Designing a minibinder against a winged helix-turn-helix regulator

How does a small protein grip a surface crowded with positive charge? The target is a winged helix-turn-helix transcriptional regulator from Sphingomonadales, possibly just one domain of it, and the site mixes arginines and a lysine with polar and nonpolar helix residues. Burying such charges costs them their water, so a binder must offer something in exchange.

Target sequence: MLRLDAFLPYQLSIVSNAVSGVIARTYESLFGLRIPEWRLIAVLAEEEGLTQQALVARTEMDKMTVSRAAQALVARGLVARSAHGTDRRSNTLALTAAGQALYAQISPKALELERKLLEAIGERELKQLKATLDKLKAASDSLR

Starting binder, a 63-residue helical minibinder: MTKEQKEFEKKAERVEKEYKKLSKKIKSEGASPELKEELKKLLKELDPDLDDEDAEWYVKDIQ

All structures and binding outcomes here are computed predictions, and none is measured in an assay. Each round makes substitutions in the binder and compares the variant with the reference, the best design so far, which is initially the starting binder.

1. E16, in helix 1, forms a salt bridge with target R68 and rests against M64, while loop residue D51 only grazes target R88, R89 and N91. How do E16->Y and D51->E affect affinity? Result: Predicted affinity falls sharply. The variant has no reliable placement on the target. Losing the charge opposite R68 is a plausible cause, but the two substitutions cannot be separated.

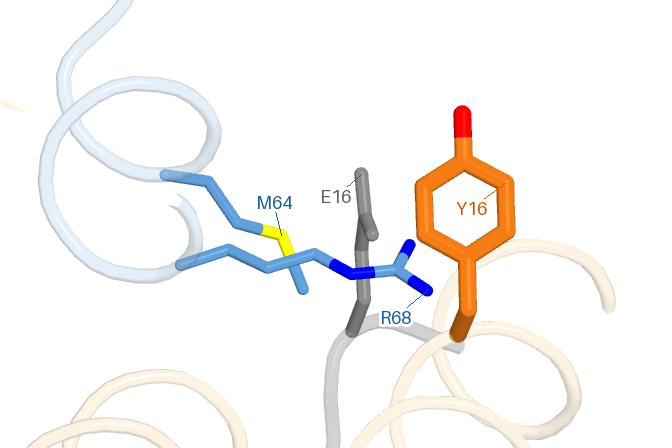
E16->Y near target M64 and R68, with the old side chain gray, the new one orange and target residues blue. In every panel, a dashed line is a polar contact in that particular model; the discussion ignores those that don't recur across predictions.

2. F8, in helix 1, lies against target Q71, A72 and A75. D54, in helix 3, hydrogen-bonds to target S90. Are F8->I and D54->G favourable or unfavourable for binding? Result: Strongly unfavourable, as modelled. No dependable complex emerges. Isoleucine may cover the small alanines less well than a flat ring, and glycine may loosen helix 3.

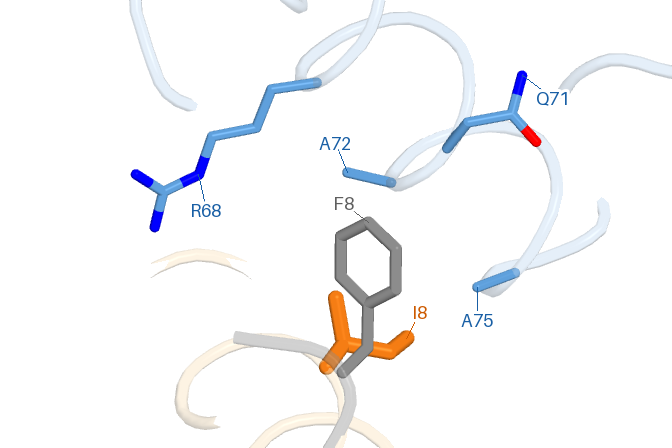
F8->I near target Q71, A72 and A75, with the variant laid onto the earlier pose.

3. In helix 1, Q5 leans on target R76 and Y19 on target M64. Is a variant with Q5->W and Y19->V worth synthesizing for tighter binding? Result: No, it is predicted to bind far worse. Its position on the target is uncertain. Tryptophan could be too bulky beside R76, or valine too short to reach M64.

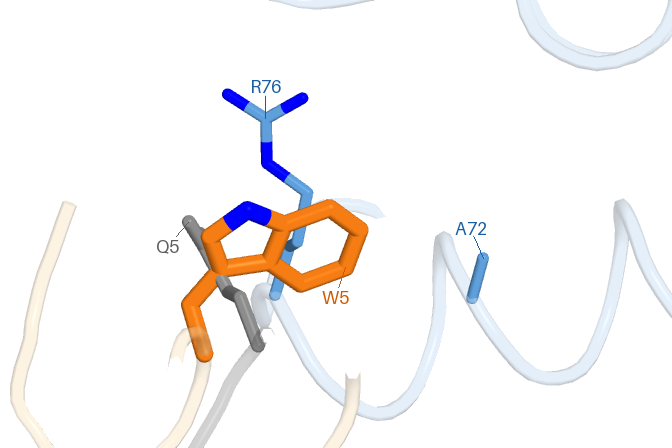
Q5->W near target A72 and R76.

4. In helix 3, E53 touches target R89, D54 bonds to target S90, and Y58 hydrogen-bonds to target Q52 while lying against K63 and S67. Is the binder worse after E53->D, D54->M and Y58->S? Result: Yes, it is expected to bind much worse. No trustworthy arrangement is found. Removing the large ring is one suspect, although all three positions lose size or polarity together.

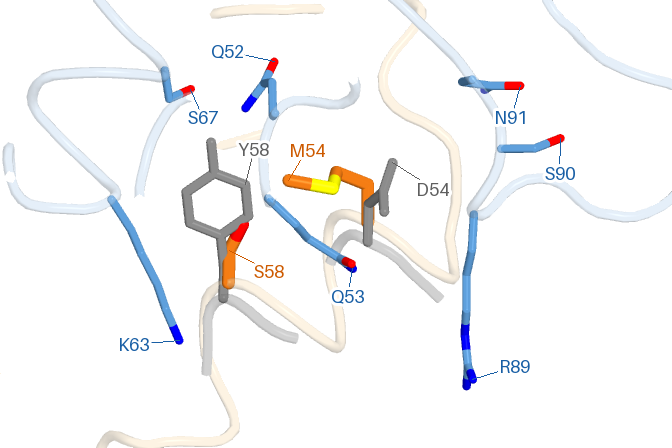
D54->M and Y58->S near target Q52, K63, S67 and S90.

5. L46, in helix 2, nestles against target S67, R68 and Q71, near the patch that binder F8 covers, and D54 bonds to target S90. Do F8->A, L46->A and D54->M make a stronger or a weaker binder? Result: A far weaker one, by prediction. The variant finds no convincing fit. The two alanines probably leave too little nonpolar surface against the target helix, and the methionine may add to the loss.

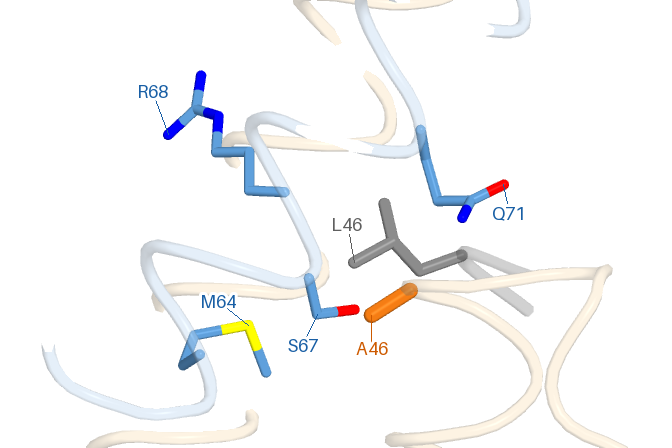
L46->A near target S67, R68 and Q71, with the variant laid onto the earlier pose.

6. E9, in helix 1, bridges to target R34 and R68 but sits near the like-charged E37. Nearby A12 touches target R68, and D54 bonds to target S90. What do E9->R, A12->S and D54->L do to affinity? Result: Predicted affinity decreases. R9 pairs with target E37, S12 hydrogen-bonds to target R68, and L54 meets target Q52 and N91. However, R9 gives up two salt bridges and brings positive charge close to target R34 and R76, which may outweigh those gains.

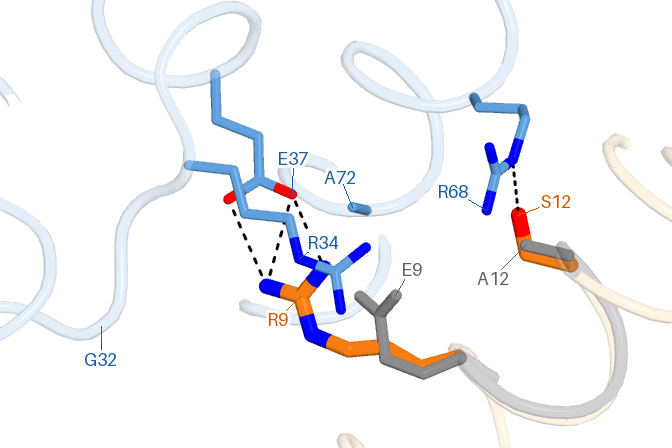
E9->R and A12->S near target R34, E37 and R68.

7. Loop residue D47 hydrogen-bonds to target Q52 and Q71 and forms a salt bridge with R81. Is D47->S favourable or unfavourable? Result: Unfavourable for predicted binding. Serine still touches target Q71 but makes none of those bonds, and binder L46 slips off target S67. This single substitution suggests that the carboxylate matters because it serves several polar partners at once.

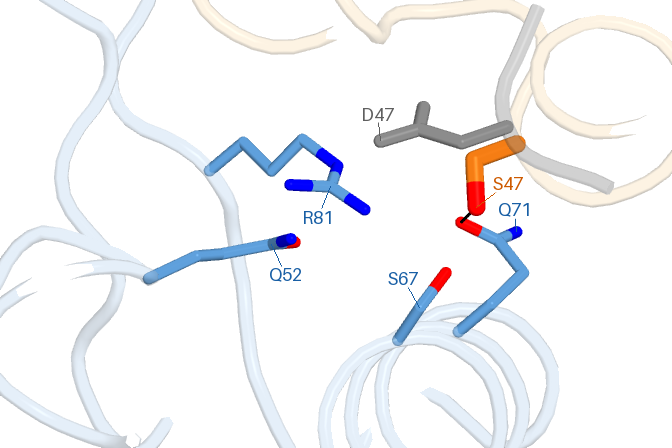
D47->S near target Q52, Q71 and R81.

8. D54 has one partner, target S90, which it holds by a hydrogen bond. Is D54->E worth making if the goal is tighter binding? Result: Yes, it is predicted to bind better, and it becomes the reference. Glutamate exchanges that bond for a salt bridge with target R81 and contact with N91. The extra methylene apparently carries the same charge within reach of the arginine.

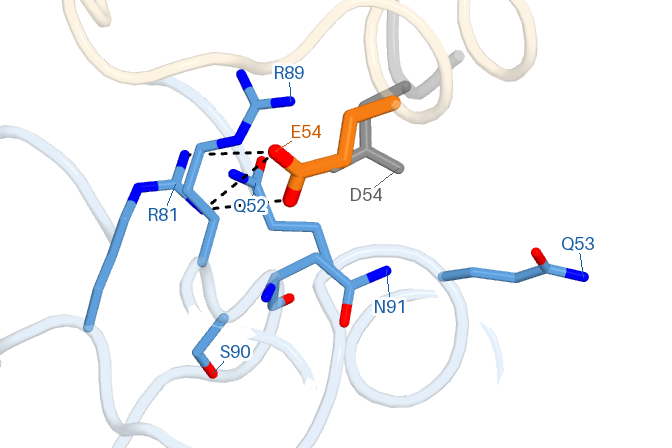
D54->E near target R81, S90 and N91.

9. In this reference, E53 has no stable partner, while Y58 lies against target Q52, K63 and S67 and hydrogen-bonds to the first two. Is the binder worse after E53->D and Y58->A? Result: Yes, modelled binding is worse. The binder shifts on the target: A58 meets target M64, binder F8 leaves target Q71 for R76, and D53 only brushes target R88. The tyrosine may have been keeping the binder in register.

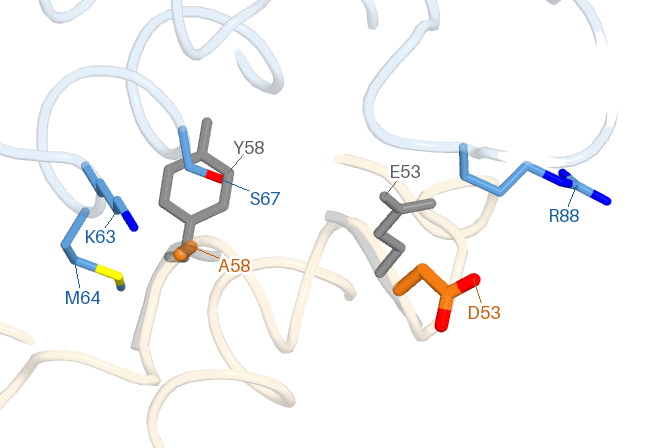
Y58->A and E53->D near target K63, M64, S67 and R88, with the old binder laid onto the new pose.

10. E13, in helix 1, skims target R68, and E16 bridges to that arginine and touches M64. Loop residue L50 makes only glancing contact with target Q52 and R81. Do E13->R, E16->D and L50->F give a stronger or a weaker binder? Result: A much weaker one is predicted. No credible binding geometry appears. A new positive charge and a shortened acid may both undermine pairing with R68, while the part played by F50 is unknown.

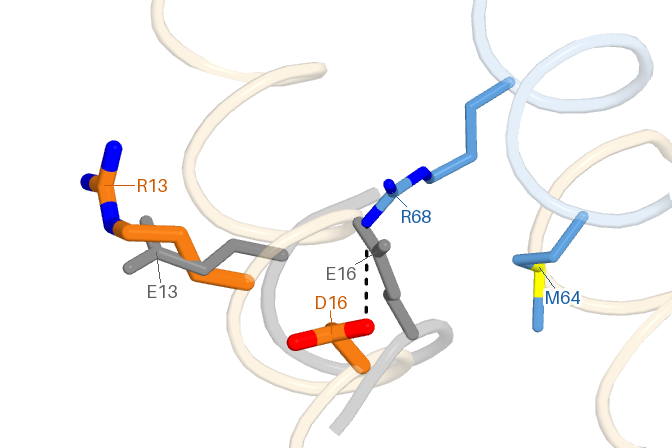
E16->D and E13->R near target M64 and R68.

11. Y58 spans target Q52, K63 and S67. How does Y58->S, made alone, affect affinity? Result: Computed affinity drops. Serine hardly reaches target K63, and the losses spread: binder E54 loses its bridge to target R81, D47 its bond to target Q71, and E16 its contact with target M64. A hydroxyl alone is evidently not enough, and the ring seems to support other contacts too.

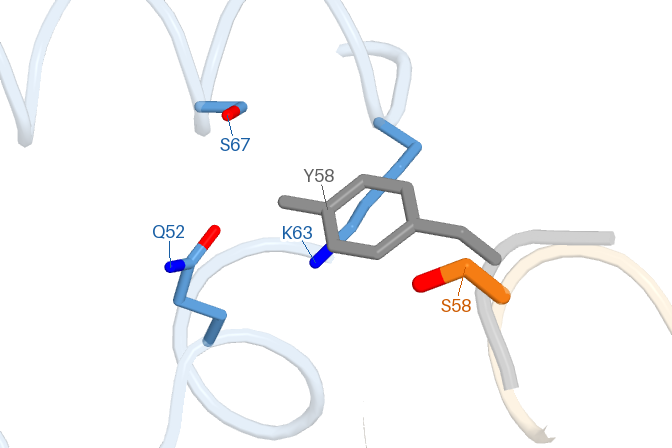
Y58->S near target Q52, K63 and S67.

12. E16 pairs with target R68, while D47 and E54 both pair with target R81, and D47 also bonds to target Q52 and Q71. Are E16->K, D47->E and E54->Y favourable or unfavourable? Result: Highly unfavourable, according to the prediction. The complex cannot be placed with confidence. One acid is reversed in charge, one lengthened and one removed, so pairing with both arginines probably suffers.

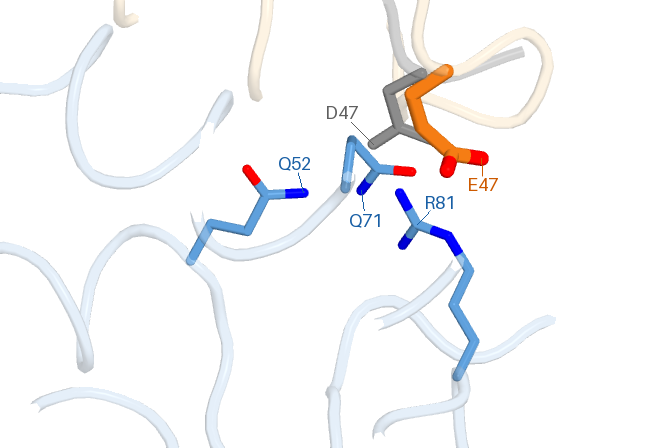
D47->E near target Q52, Q71 and R81, with the variant laid onto the earlier pose.

13. E13 lies at the fringe of target R68. W57, in helix 3, covers target Q53, V56 and K63 and makes a backbone hydrogen bond with K63. Is a variant with E13->D and W57->Y worth synthesizing? Result: Yes, predicted binding improves, and this is the new reference. D13 forms a salt bridge with target R68, while Y57 keeps target Q53 and K63 but misses V56. Binder D49 also gains a bridge to target R81, though D47 and Y58 lose their bonds to target Q71 and Q52, respectively. The added charge pairing may explain the gain, but neither substitution is tested alone.

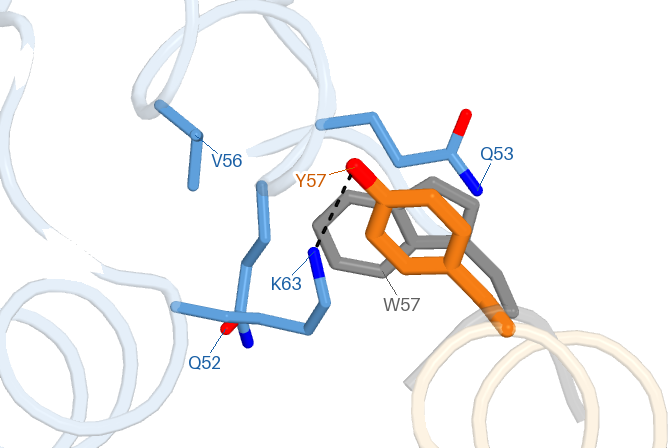
W57->Y near target Q53, V56 and K63.

14. In the loop before helix 3, D49 now bridges to target R81 and D51 to target R89. Is the binder worse after D49->F and D51->T? Result: Yes, it is expected to bind worse. F49 lies against target R81 and makes a backbone hydrogen bond with N91, and T51 bonds to the backbone of target R89. These neutral contacts seem a poor exchange for two salt bridges.

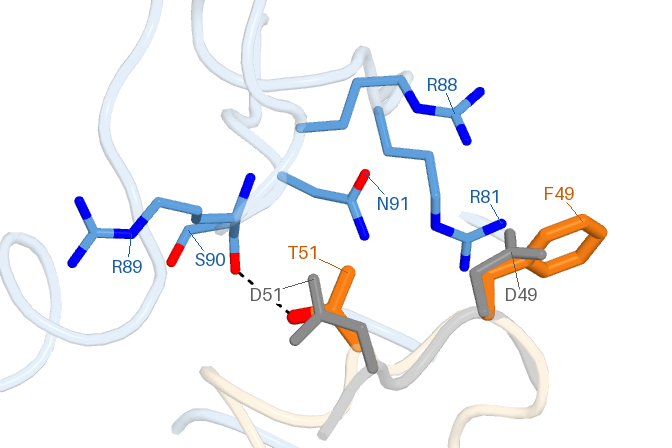
D51->T and D49->F near target R81, R89 and N91.

15. L43, in helix 2, scarcely contacts target M64. Does L43->F give a stronger or a weaker binder? Result: Neither; predicted binding is about the same, and the reference stays. The ring reaches target K63, M64 and S67, but binder E16 loses target M64, L46 loses target Q71, and D49 loses its bridge to target R81. The gains and losses may simply cancel.

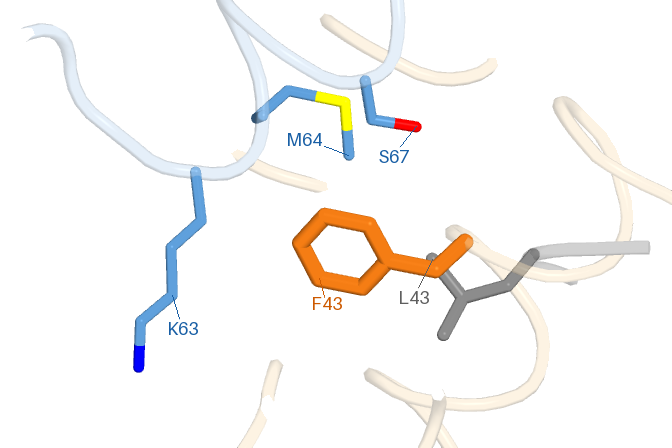
L43->F near target K63, M64 and S67.

16. E9 bridges to target R34 and R68, and D61, just past helix 3, bridges to target K63. What do E9->G and D61->N do to affinity? Result: Predicted affinity drops steeply. G9 only grazes target R68, N61 has no lasting partner, and binder L46 and D47 lose contact with target Q71. Removing three salt bridges is the likely cause, and glycine may also weaken helix 1.

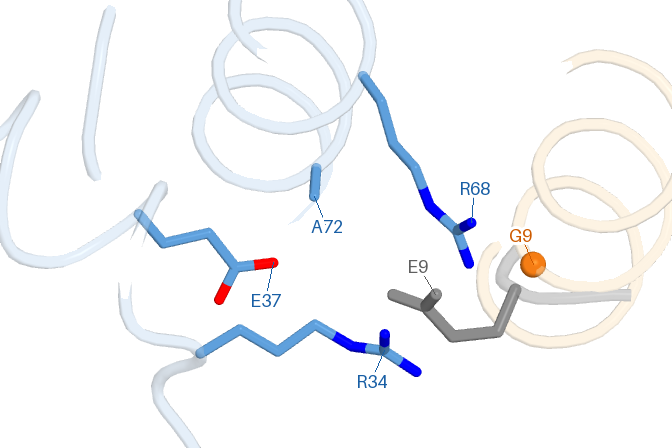
E9->G near target R34, E37 and R68.

17. V15, in helix 1, has no consistent target contact, L43 brushes target M64, and Y57 rests on target Q53 and K63. Are V15->I, L43->F and Y57->W favourable or unfavourable? Result: Favourable in the prediction, so all three enter the reference. I15 just reaches target M64, F43 covers target K63, M64 and S67, and W57 regains target V56. Binder D47 also recovers its bond to target Q71. Since L43->F alone looks neutral, the gain presumably needs one or both of the others, perhaps through more continuous nonpolar packing.

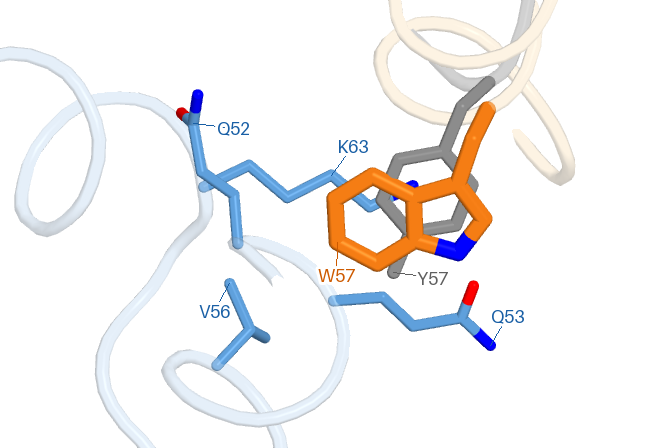
Y57->W near target Q53, V56 and K63.

18. E9 pairs with target R34 and R68, and A12 sits against that same R68. Is a variant with E9->D and A12->V worth synthesizing? Result: No, its computed binding is far worse. D9 holds no target residue steadily, V12 still touches target R68, and binder Q5 loses target R76. Aspartate is probably too short to reach the arginines from here, though the bulkier valine may also interfere.

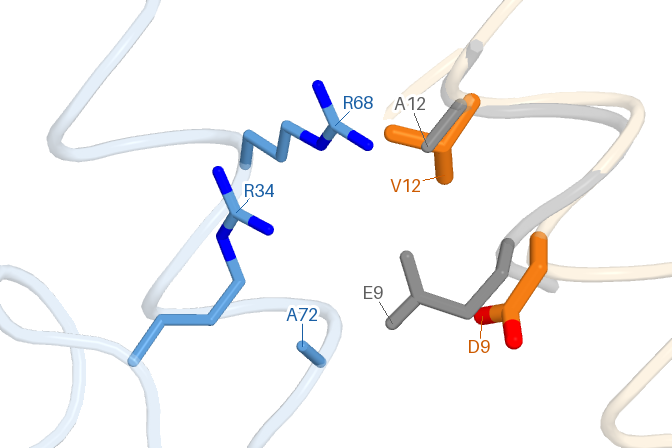
E9->D and A12->V near target R34, R68 and A72.

The best design is the one from round 17, which carries E13->D, V15->I, L43->F and D54->E, with W57 restored. It is predicted to bind far better than the starting binder, and its modelled interface is confident.

Final sequence: MTKEQKEFEKKADRIEKEYKKLSKKIKSEGASPELKEELKKLFKELDPDLDDEEAEWYVKDIQ

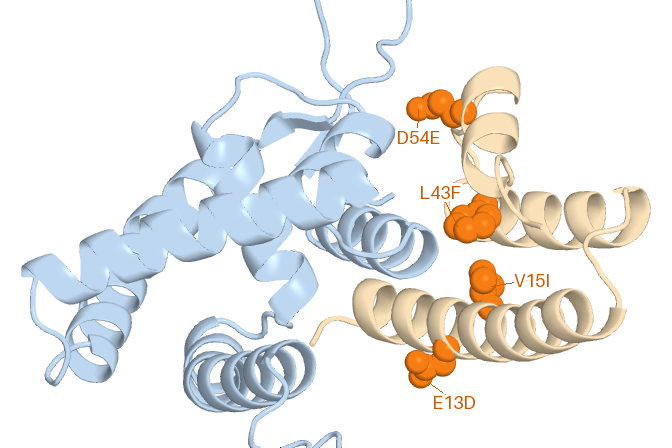
The final complex, with the target pale blue, the binder pale orange and side chains that differ from the start as orange spheres.

What does this target want? The predictions favor acids of the right length facing its arginines. Binder E9 reaches target R34 and R68, and D13 and E16 join it at R68. Binder D47 and E54 pair with target R81, and D47 also bonds to target Q52 and Q71. Length is specific to the position: glutamate outperforms aspartate at 54, whereas every variant that replaces E9, even with aspartate, fares worse.

The predictions also favor broad side chains along the target helices: binder F8 over target Q71, A72 and A75, L46 against target S67 and R68, and F43, W57 and Y58 around target K63, with Y19 and F43 on target M64. They disfavor shrinking Y58 or removing the charge of D47, each of which hurts on its own. Evidence from combined substitutions also argues against shrinking F8 or L46, neutralizing loop acids D49 and D51, or placing positive charge at binder positions 9, 13 or 16.